User: The target is a LexA family protein from Bacilli.

Target sequence: MPTNIIYPLGDNFERISIPLIGEIACGDPITAEENIEGYVEEIFEKPVPKGNLFALRCKGKSMEPTIHDGSIVTIREQPTVEDGEIAAVLVDGNNEATLKRVKHQGNLIMLMPDNKEFDPIILDKDNPGRIVGKAVHVSWSIK

Starting minibinder sequence: GKSILEKLADLLSEAVFKSSKFYSGLQILKALFIVKRLKSKAKKARLKGKPDENKLEDFEKELKEGLKKNGFDVEKDFQILMDEVEKIVKNQ

Co-folded model of the target and the binder:
Amino acid sequence: MPTNIIYPLGDNFERISIPLIGEIACGDPITAEENIEGYVEEIFEKPVPKGNLFALRCKGKSMEPTIHDGSIVTIREQPTVEDGEIAAVLVDGNNEATLKRVKHQGNLIMLMPDNKEFDPIILDKDNPGRIVGKAVHVSWSIK
Amino acid sequence: GKSILEKLADLLSEAVFKSSKFYSGLQILKALFIVKRLKSKAKKARLKGKPDENKLEDFEKELKEGLKKNGFDVEKDFQILMDEVEKIVKNQ
């Protein structure tokens, strides 16, 4: 048992710096937050997710137990996601951005909370929306 | 009530969403965060009882600085947003 040895990252891991650009609603209204822009350091097992990565802080409990309130969520920018994936989504009718699990149903897009206490959001011609990217990583402090 | 700057921030948030055809989803998200931070500053000034602490010139300067920091073309994109605000106001 080695003691007093500090191990570097293993060869199959990489540390990357990801811009934290803001807070996104997960069931609670976004309150403006000071000083939330910055960078987070993430350690990924290779291969690191491809594409343009950014991070958001989740505000609210609508994605529990998958994503806890206050979690840092890493998003890969992309215009679409597959069914069952979690996305950052712009909802035009509410002038709101949120995190939800996506399900395509015919011509509708259903934005599903993982927490059963919250209601789905339906995107259609009358309530349009837009995928910003796919959630690929989450971290939080246990408290 | 909301202060004048808080009302302007609400109009700008709507303008950001209505400008979506000109921007990627990530650009819209960044612009939304810029505007929400401006609204928070105006709200804090109002709650301190100092709603005149933030001037329109400072608000516009901070908006342009936020746009620049986030990779927007400040002159073009500021004008796009202000044009959209004008459309929203005309339809009210």

Expert: All structures and binding outcomes here are computed predictions, not laboratory measurements.

User: In the binder's first helix, F17 rests against target L90, D92, N95 and E96. If we introduce F17P, should we expect the binder to improve?

Expert: No, expect a large decline. The variant has no reliable predicted placement on the target. Proline removes the aromatic ring and cannot donate a backbone hydrogen bond, so it probably disrupts this helix.

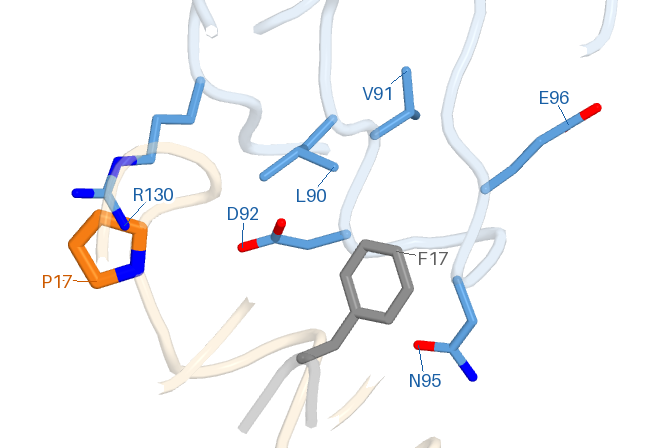
F17P is overlaid on the earlier pose, with the old side chain gray, the new one orange, and target L90, D92, N95 and E96 blue. Dashes in these pictures mark polar contacts in a single prediction; the text follows the consensus of the predictions, so the two can differ.

User: Binder L26, in the second helix, touches target F54 and E77. If we make L26K, do we lose affinity?

Expert: Yes, predicted affinity falls sharply, and no convincing complex forms. Although target E77 is acidic, the likely problem is burying a charge beside the ring of F54.

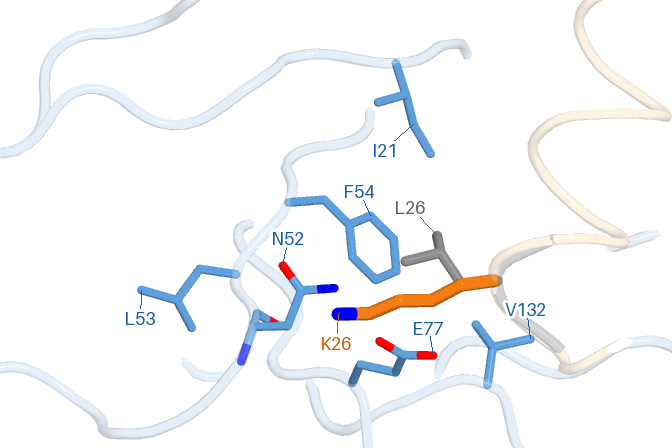
L26K is overlaid on the earlier pose, near target F54, E77 and V132.

User: Is L26F, which keeps that position hydrophobic, an upgrade?

Expert: No, a predicted downgrade. Phenylalanine keeps target F54 and E77 and also reaches I21, but its rigid ring may fit this space less comfortably than leucine does.

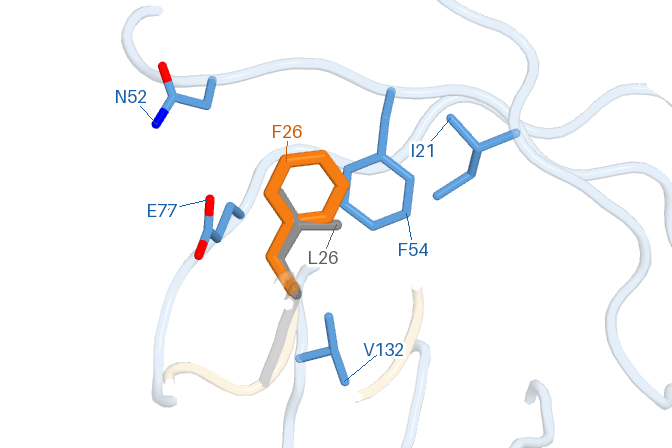
L26F is shown with target I21, F54 and E77.

User: Binder K69, in the third helix, forms a salt bridge with target E37. Does K69N tend to improve or spoil binding?

Expert: It seems to do neither in the predictions. Asparagine makes no lasting target contact, suggesting that this bridge is dispensable, perhaps because binder R37 also pairs with target E37. The starting sequence remains the working design.

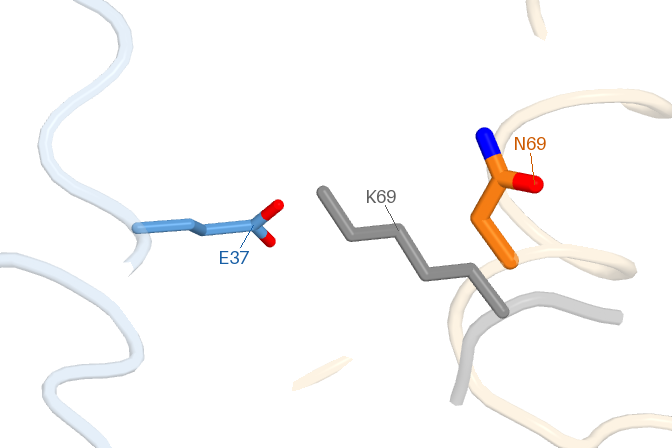
K69N is shown with target E37.

User: Binder G25, at the start of the second helix, only grazes target L90, R130 and V132. Should we expect G25P to improve the binder?

Expert: Yes, a large improvement is expected, and G25P enters the working design. Proline settles against target V132, while binder L26 gains target V132 and binder L29 gains target L90, although binder S20 loses its backbone hydrogen bond to target R130. Proline suits the first turn of a helix, and it probably stiffens this one while adding nonpolar surface.

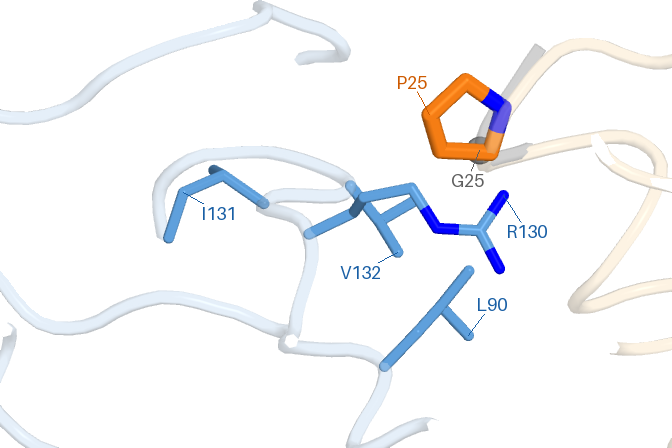
G25P is shown with target L90, R130, I131 and V132.

User: Binder S24, in the loop just before it, brushes target E77. If we make S24N, do we lose affinity?

Expert: Yes, computed affinity falls steeply. Asparagine still only brushes E77, and binder L32 loses contact with target E96. These contacts do not explain so large a drop. One possibility is that serine caps the second helix with a geometry that other side chains reproduce poorly.

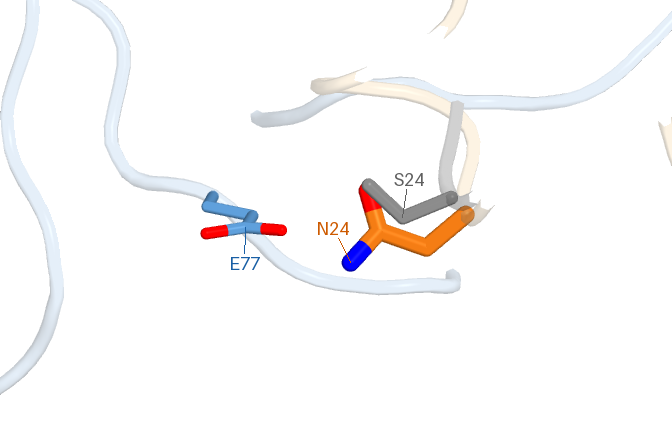
S24N is shown with target E77.

User: In the second helix, binder K36 lies against target I30 and forms a salt bridge with E96. Is K36I an upgrade?

Expert: No, a major predicted downgrade. Isoleucine touches target A32 instead, binder L29 loses target F54, and binder L32 loses target E96. The lysine's reach and charge probably help hold this helix in position.

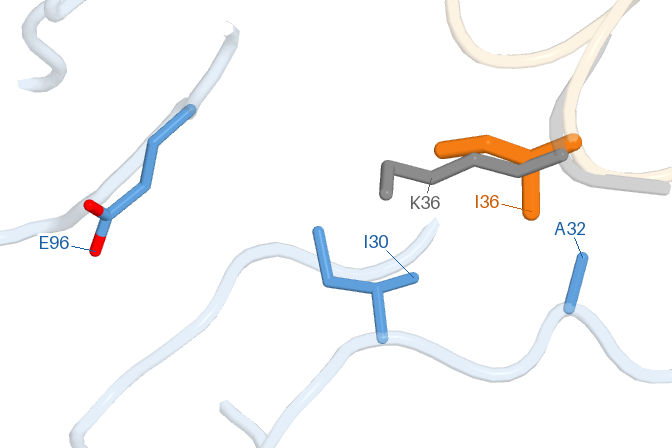
K36I is shown with target I30, A32 and E96.

User: Binder F17 still covers target L90, D92, N95 and E96. Does F17I tend to improve or spoil binding?

Expert: It tends to spoil predicted binding. Isoleucine reaches only target N94 and N95. Binder L29 also loses target F54 and L90, and binder L32 loses target E96. A side chain that branches near the backbone may be unable to lie where the ring does, shifting the binder.

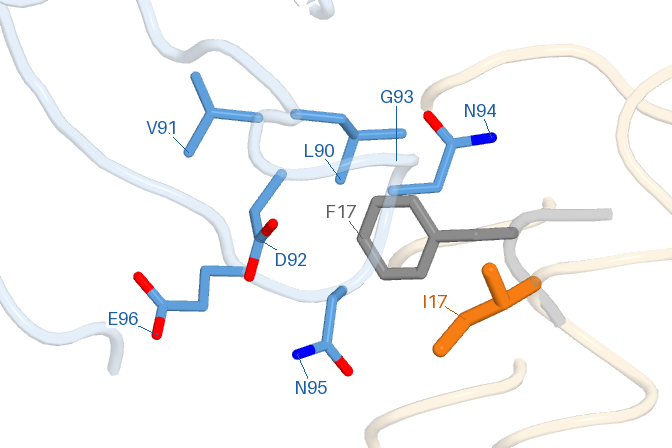
F17I is shown with target L90, D92, N94, N95 and E96.

User: If we trim that same ring away with F17A, should we expect an improvement?

Expert: No, expect no meaningful change. Alanine sits against target N94 and makes a backbone hydrogen bond to it. Binder S20 gains hydrogen bonds to target N94 and R130, and binder I28 also meets N94. Meanwhile binder L29, L32 and K36 lose target F54, E96 and I30, respectively. The small side chain seems to permit a different fit whose gains offset its losses. The working design keeps F17.

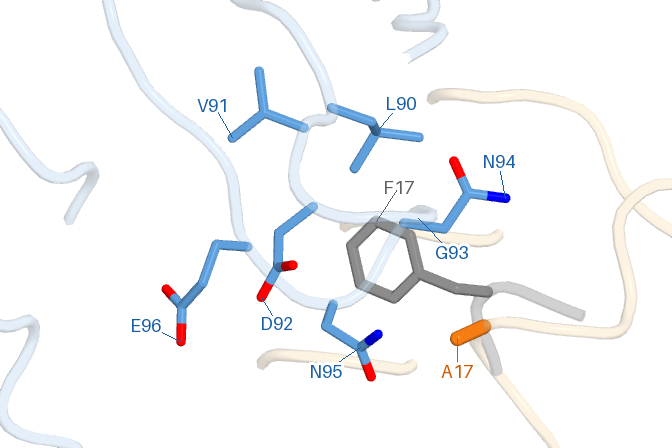
F17A is shown with target L90, D92, N94, N95 and E96.

User: This trial pairs L26A with N54V. Binder L26 touches target F54, E77 and V132, while binder N54 lies in a loop with no lasting target contact. Do we lose affinity?

Expert: Yes, modelled affinity falls a long way. Alanine retains only target E77, valine makes no stable contact, and binder L32 loses target E96. Lost hydrophobic packing at position 26 is a plausible cause, but this trial cannot separate the mutations.

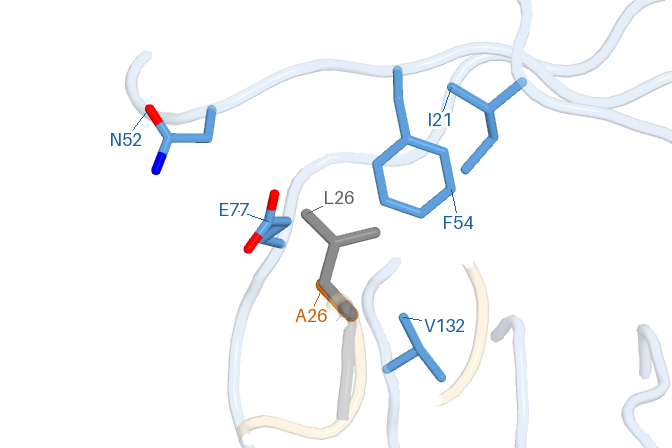
L26A is shown with target F54, E77 and V132.

User: Binder I28, in the second helix, leans on target L90. Is L26A combined with I28P an upgrade?

Expert: No, a severe predicted downgrade. Alanine touches target F54 and E77, with a backbone hydrogen bond to E77, and proline keeps L90. Binder S20 gains packing and a hydrogen bond with target R130, binder F17 trades target N95 and E96 for V91, and binder L29 loses target L90. Proline further into the helix may distort it, and alanine may underfill its site, but neither effect is isolated.

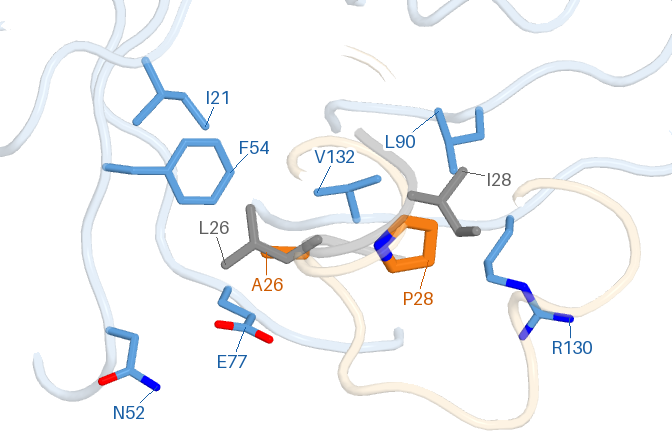
L26A and I28P are shown with target F54, E77, L90 and R130.

User: Does I28Q, placing a polar side chain beside target L90, tend to improve or spoil binding?

Expert: It tends to improve predicted binding, so I28Q joins the working design. Glutamine keeps target L90 and both lies against R130 and hydrogen bonds to it. Binder S20 now rests on R130 too and recovers its backbone hydrogen bond, while binder F17 adds target V91. Glutamine probably suits this boundary because its carbon chain can meet leucine while its amide meets arginine.

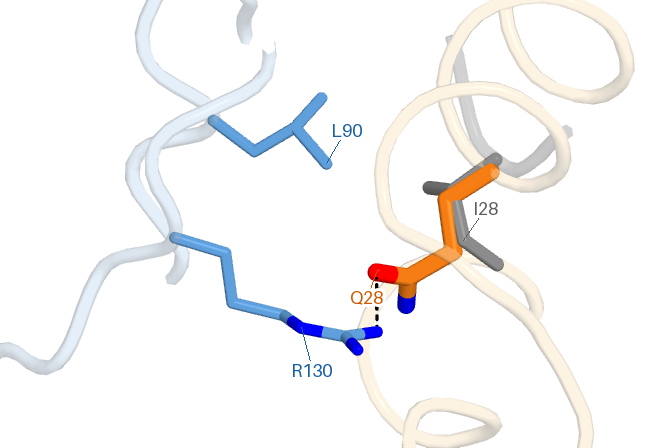
I28Q is shown with target L90 and R130.

User: Binder S24 now lightly touches target E77 and R130. If we introduce S24E, should we expect an improvement?

Expert: No, expect a decline. Glutamate only skims target R130, and binder P25 loses target I131. Repulsion from target E77 could contribute, but neutral asparagine also fares badly, which points toward a structural role for serine.

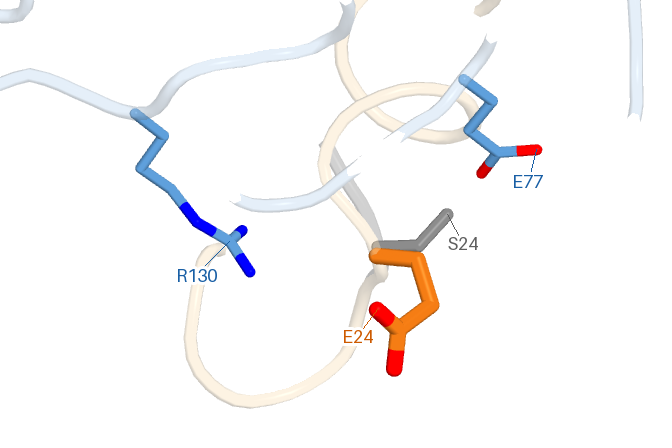
S24E is shown with target E77 and R130.

User: Binder S20, in the first helix, contacts target R130 and makes a backbone hydrogen bond to it. If we make S20W, do we lose affinity?

Expert: No, predicted affinity is kept at about the same level. Tryptophan preserves both interactions, and binder L29 gains target V132. A bond made through the backbone may depend little on the side chain. The working design keeps S20.

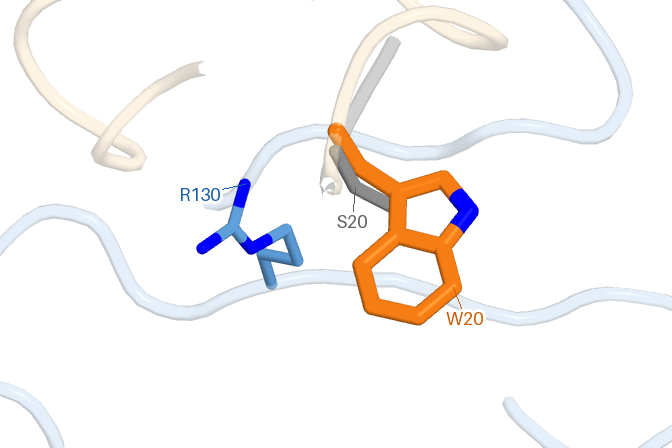
S20W is shown with target R130.

User: Binder Y23, in the loop, makes a backbone hydrogen bond to target R130, and binder L29, in the second helix, nestles against target F54, L56 and L90. Is Y23F with L29R an upgrade?

Expert: No, a large predicted downgrade, with no dependable binding arrangement. Arginine in a hydrophobic patch is the likelier cause, since Y23F removes only a hydroxyl, though neither mutation appears alone.

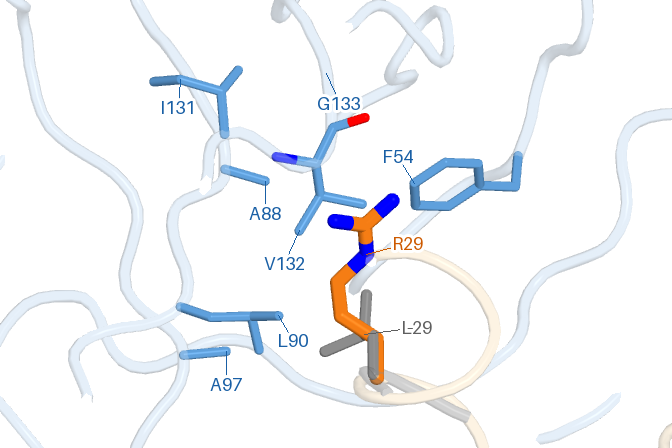
L29R is overlaid on the earlier pose, near target F54, L90 and V132.

User: Binder S13, in the first helix, just reaches target N95, and binder K69 still pairs with target E37. Does S13I with K69D tend to improve or spoil binding?

Expert: The pair tends to improve predicted binding, and both mutations enter the working design. Isoleucine makes fuller contact with target N95, aspartate has no lasting target contact, and binder L29 gains target V132. Added packing at position 13 is a reasonable explanation, given that K69N changes little, but neither mutation can be credited separately.

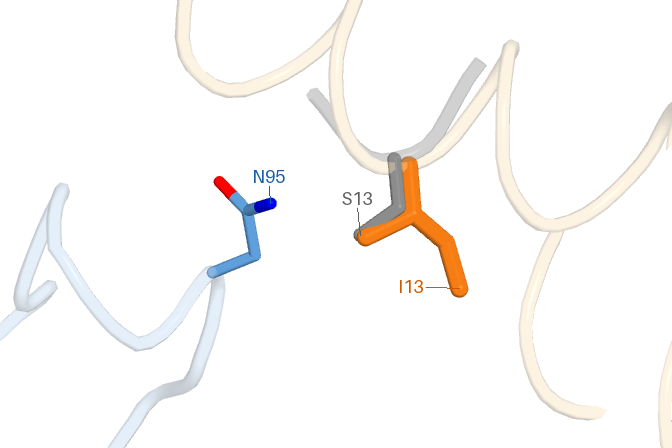
S13I is shown with target N95.

User: Binder F17 now spans target L90, V91, D92, N95 and E96. Should we expect F17Q to improve the binder?

Expert: No, expect a steep decline. Glutamine only brushes target G93, N94 and N95. Binder L32 meets target N95 and binder K36 hydrogen bonds to that residue's backbone, but binder S20 loses its bond to target R130, and binder L29 loses target F54 and V132. Like isoleucine, glutamine may offer neither the ring's broad coverage nor alanine's close approach.

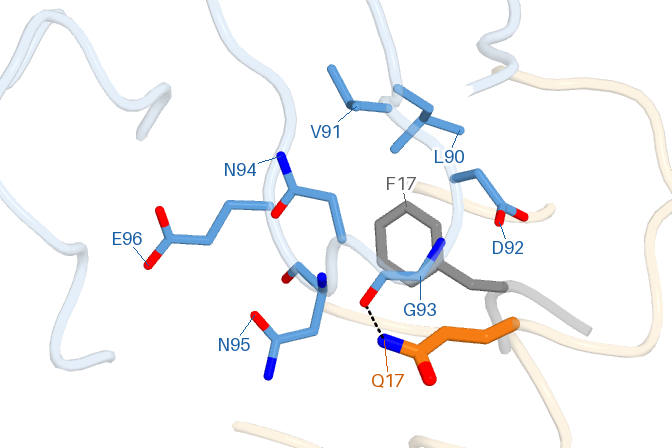
F17Q is shown with target L90, G93, N94 and N95.

User: Binder P25 sits against target R130, I131 and V132. If we make P25Q, do we lose affinity?

Expert: Yes, predicted affinity falls heavily, and the binder's placement becomes uncertain. Together with the glycine result, this suggests that the site depends on proline's compact, rigid ring.

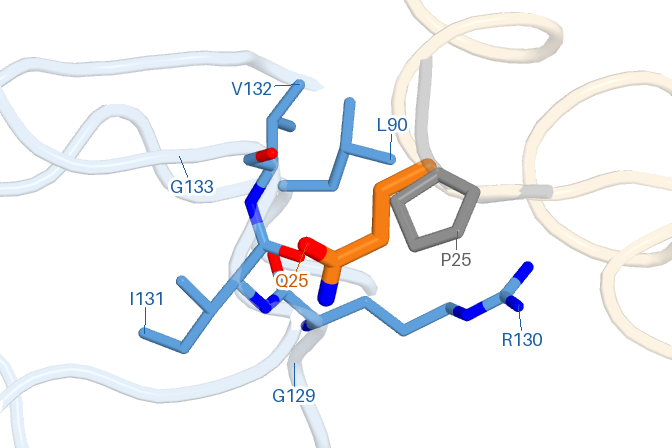
P25Q is overlaid on the earlier pose, near target R130, I131 and V132.

User: Which design is best overall?

Expert: The working design carrying S13I, G25P, I28Q and K69D is predicted to bind far better than the start, with a confidently modelled interface.

Final sequence: GKSILEKLADLLIEAVFKSSKFYSPLQQLKALFIVKRLKSKAKKARLKGKPDENKLEDFEKELKEGLKDNGFDVEKDFQILMDEVEKIVKNQ

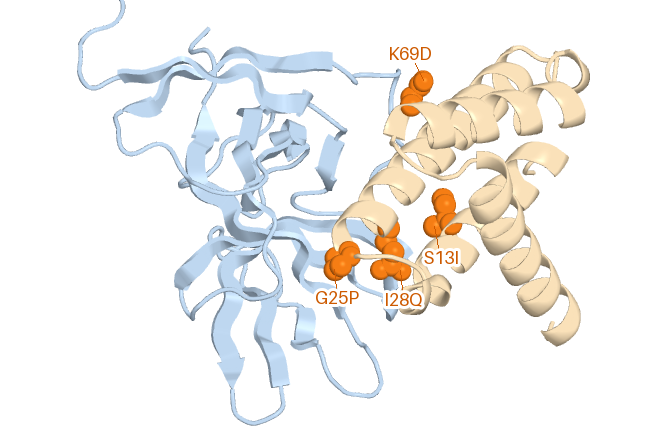
The final complex shows the target in pale blue and the binder in pale orange, with side chains that differ from the start as orange spheres.

User: What does this target want from a binder?

Expert: The predictions favor a hydrophobic face on the binder's second helix, set against target F54, L90 and V132, with proline at 25 and leucines at 26 and 29. Glutamine at binder position 28 links that patch to target R130, which also makes backbone hydrogen bonds with binder S20 and Y23. Serine is preferred at 24 despite its scant contact. At 17, phenylalanine covers the target's surface from L90 to E96, and alanine is the only replacement tried that holds level.

Further along the second helix, the predictions favor lysine at 36, opposite target E96. Binder F33 covers target I21 and L56, binder S40 hydrogen bonds to the backbone of target A32, and binder R37 and K44 pair with target E37 and E34, though no trial varies these positions. The salt bridge from binder K69 appears optional, and isoleucine at 13 is supported only in combination with aspartate at 69.

The predictions argue against proline, isoleucine or glutamine at 17, asparagine or glutamate at 24, glycine or glutamine at 25, lysine or phenylalanine at 26, and isoleucine at 36. With less certainty, because they come from paired mutations, they also disfavor alanine at 26, proline at 28 and a buried charge at 29.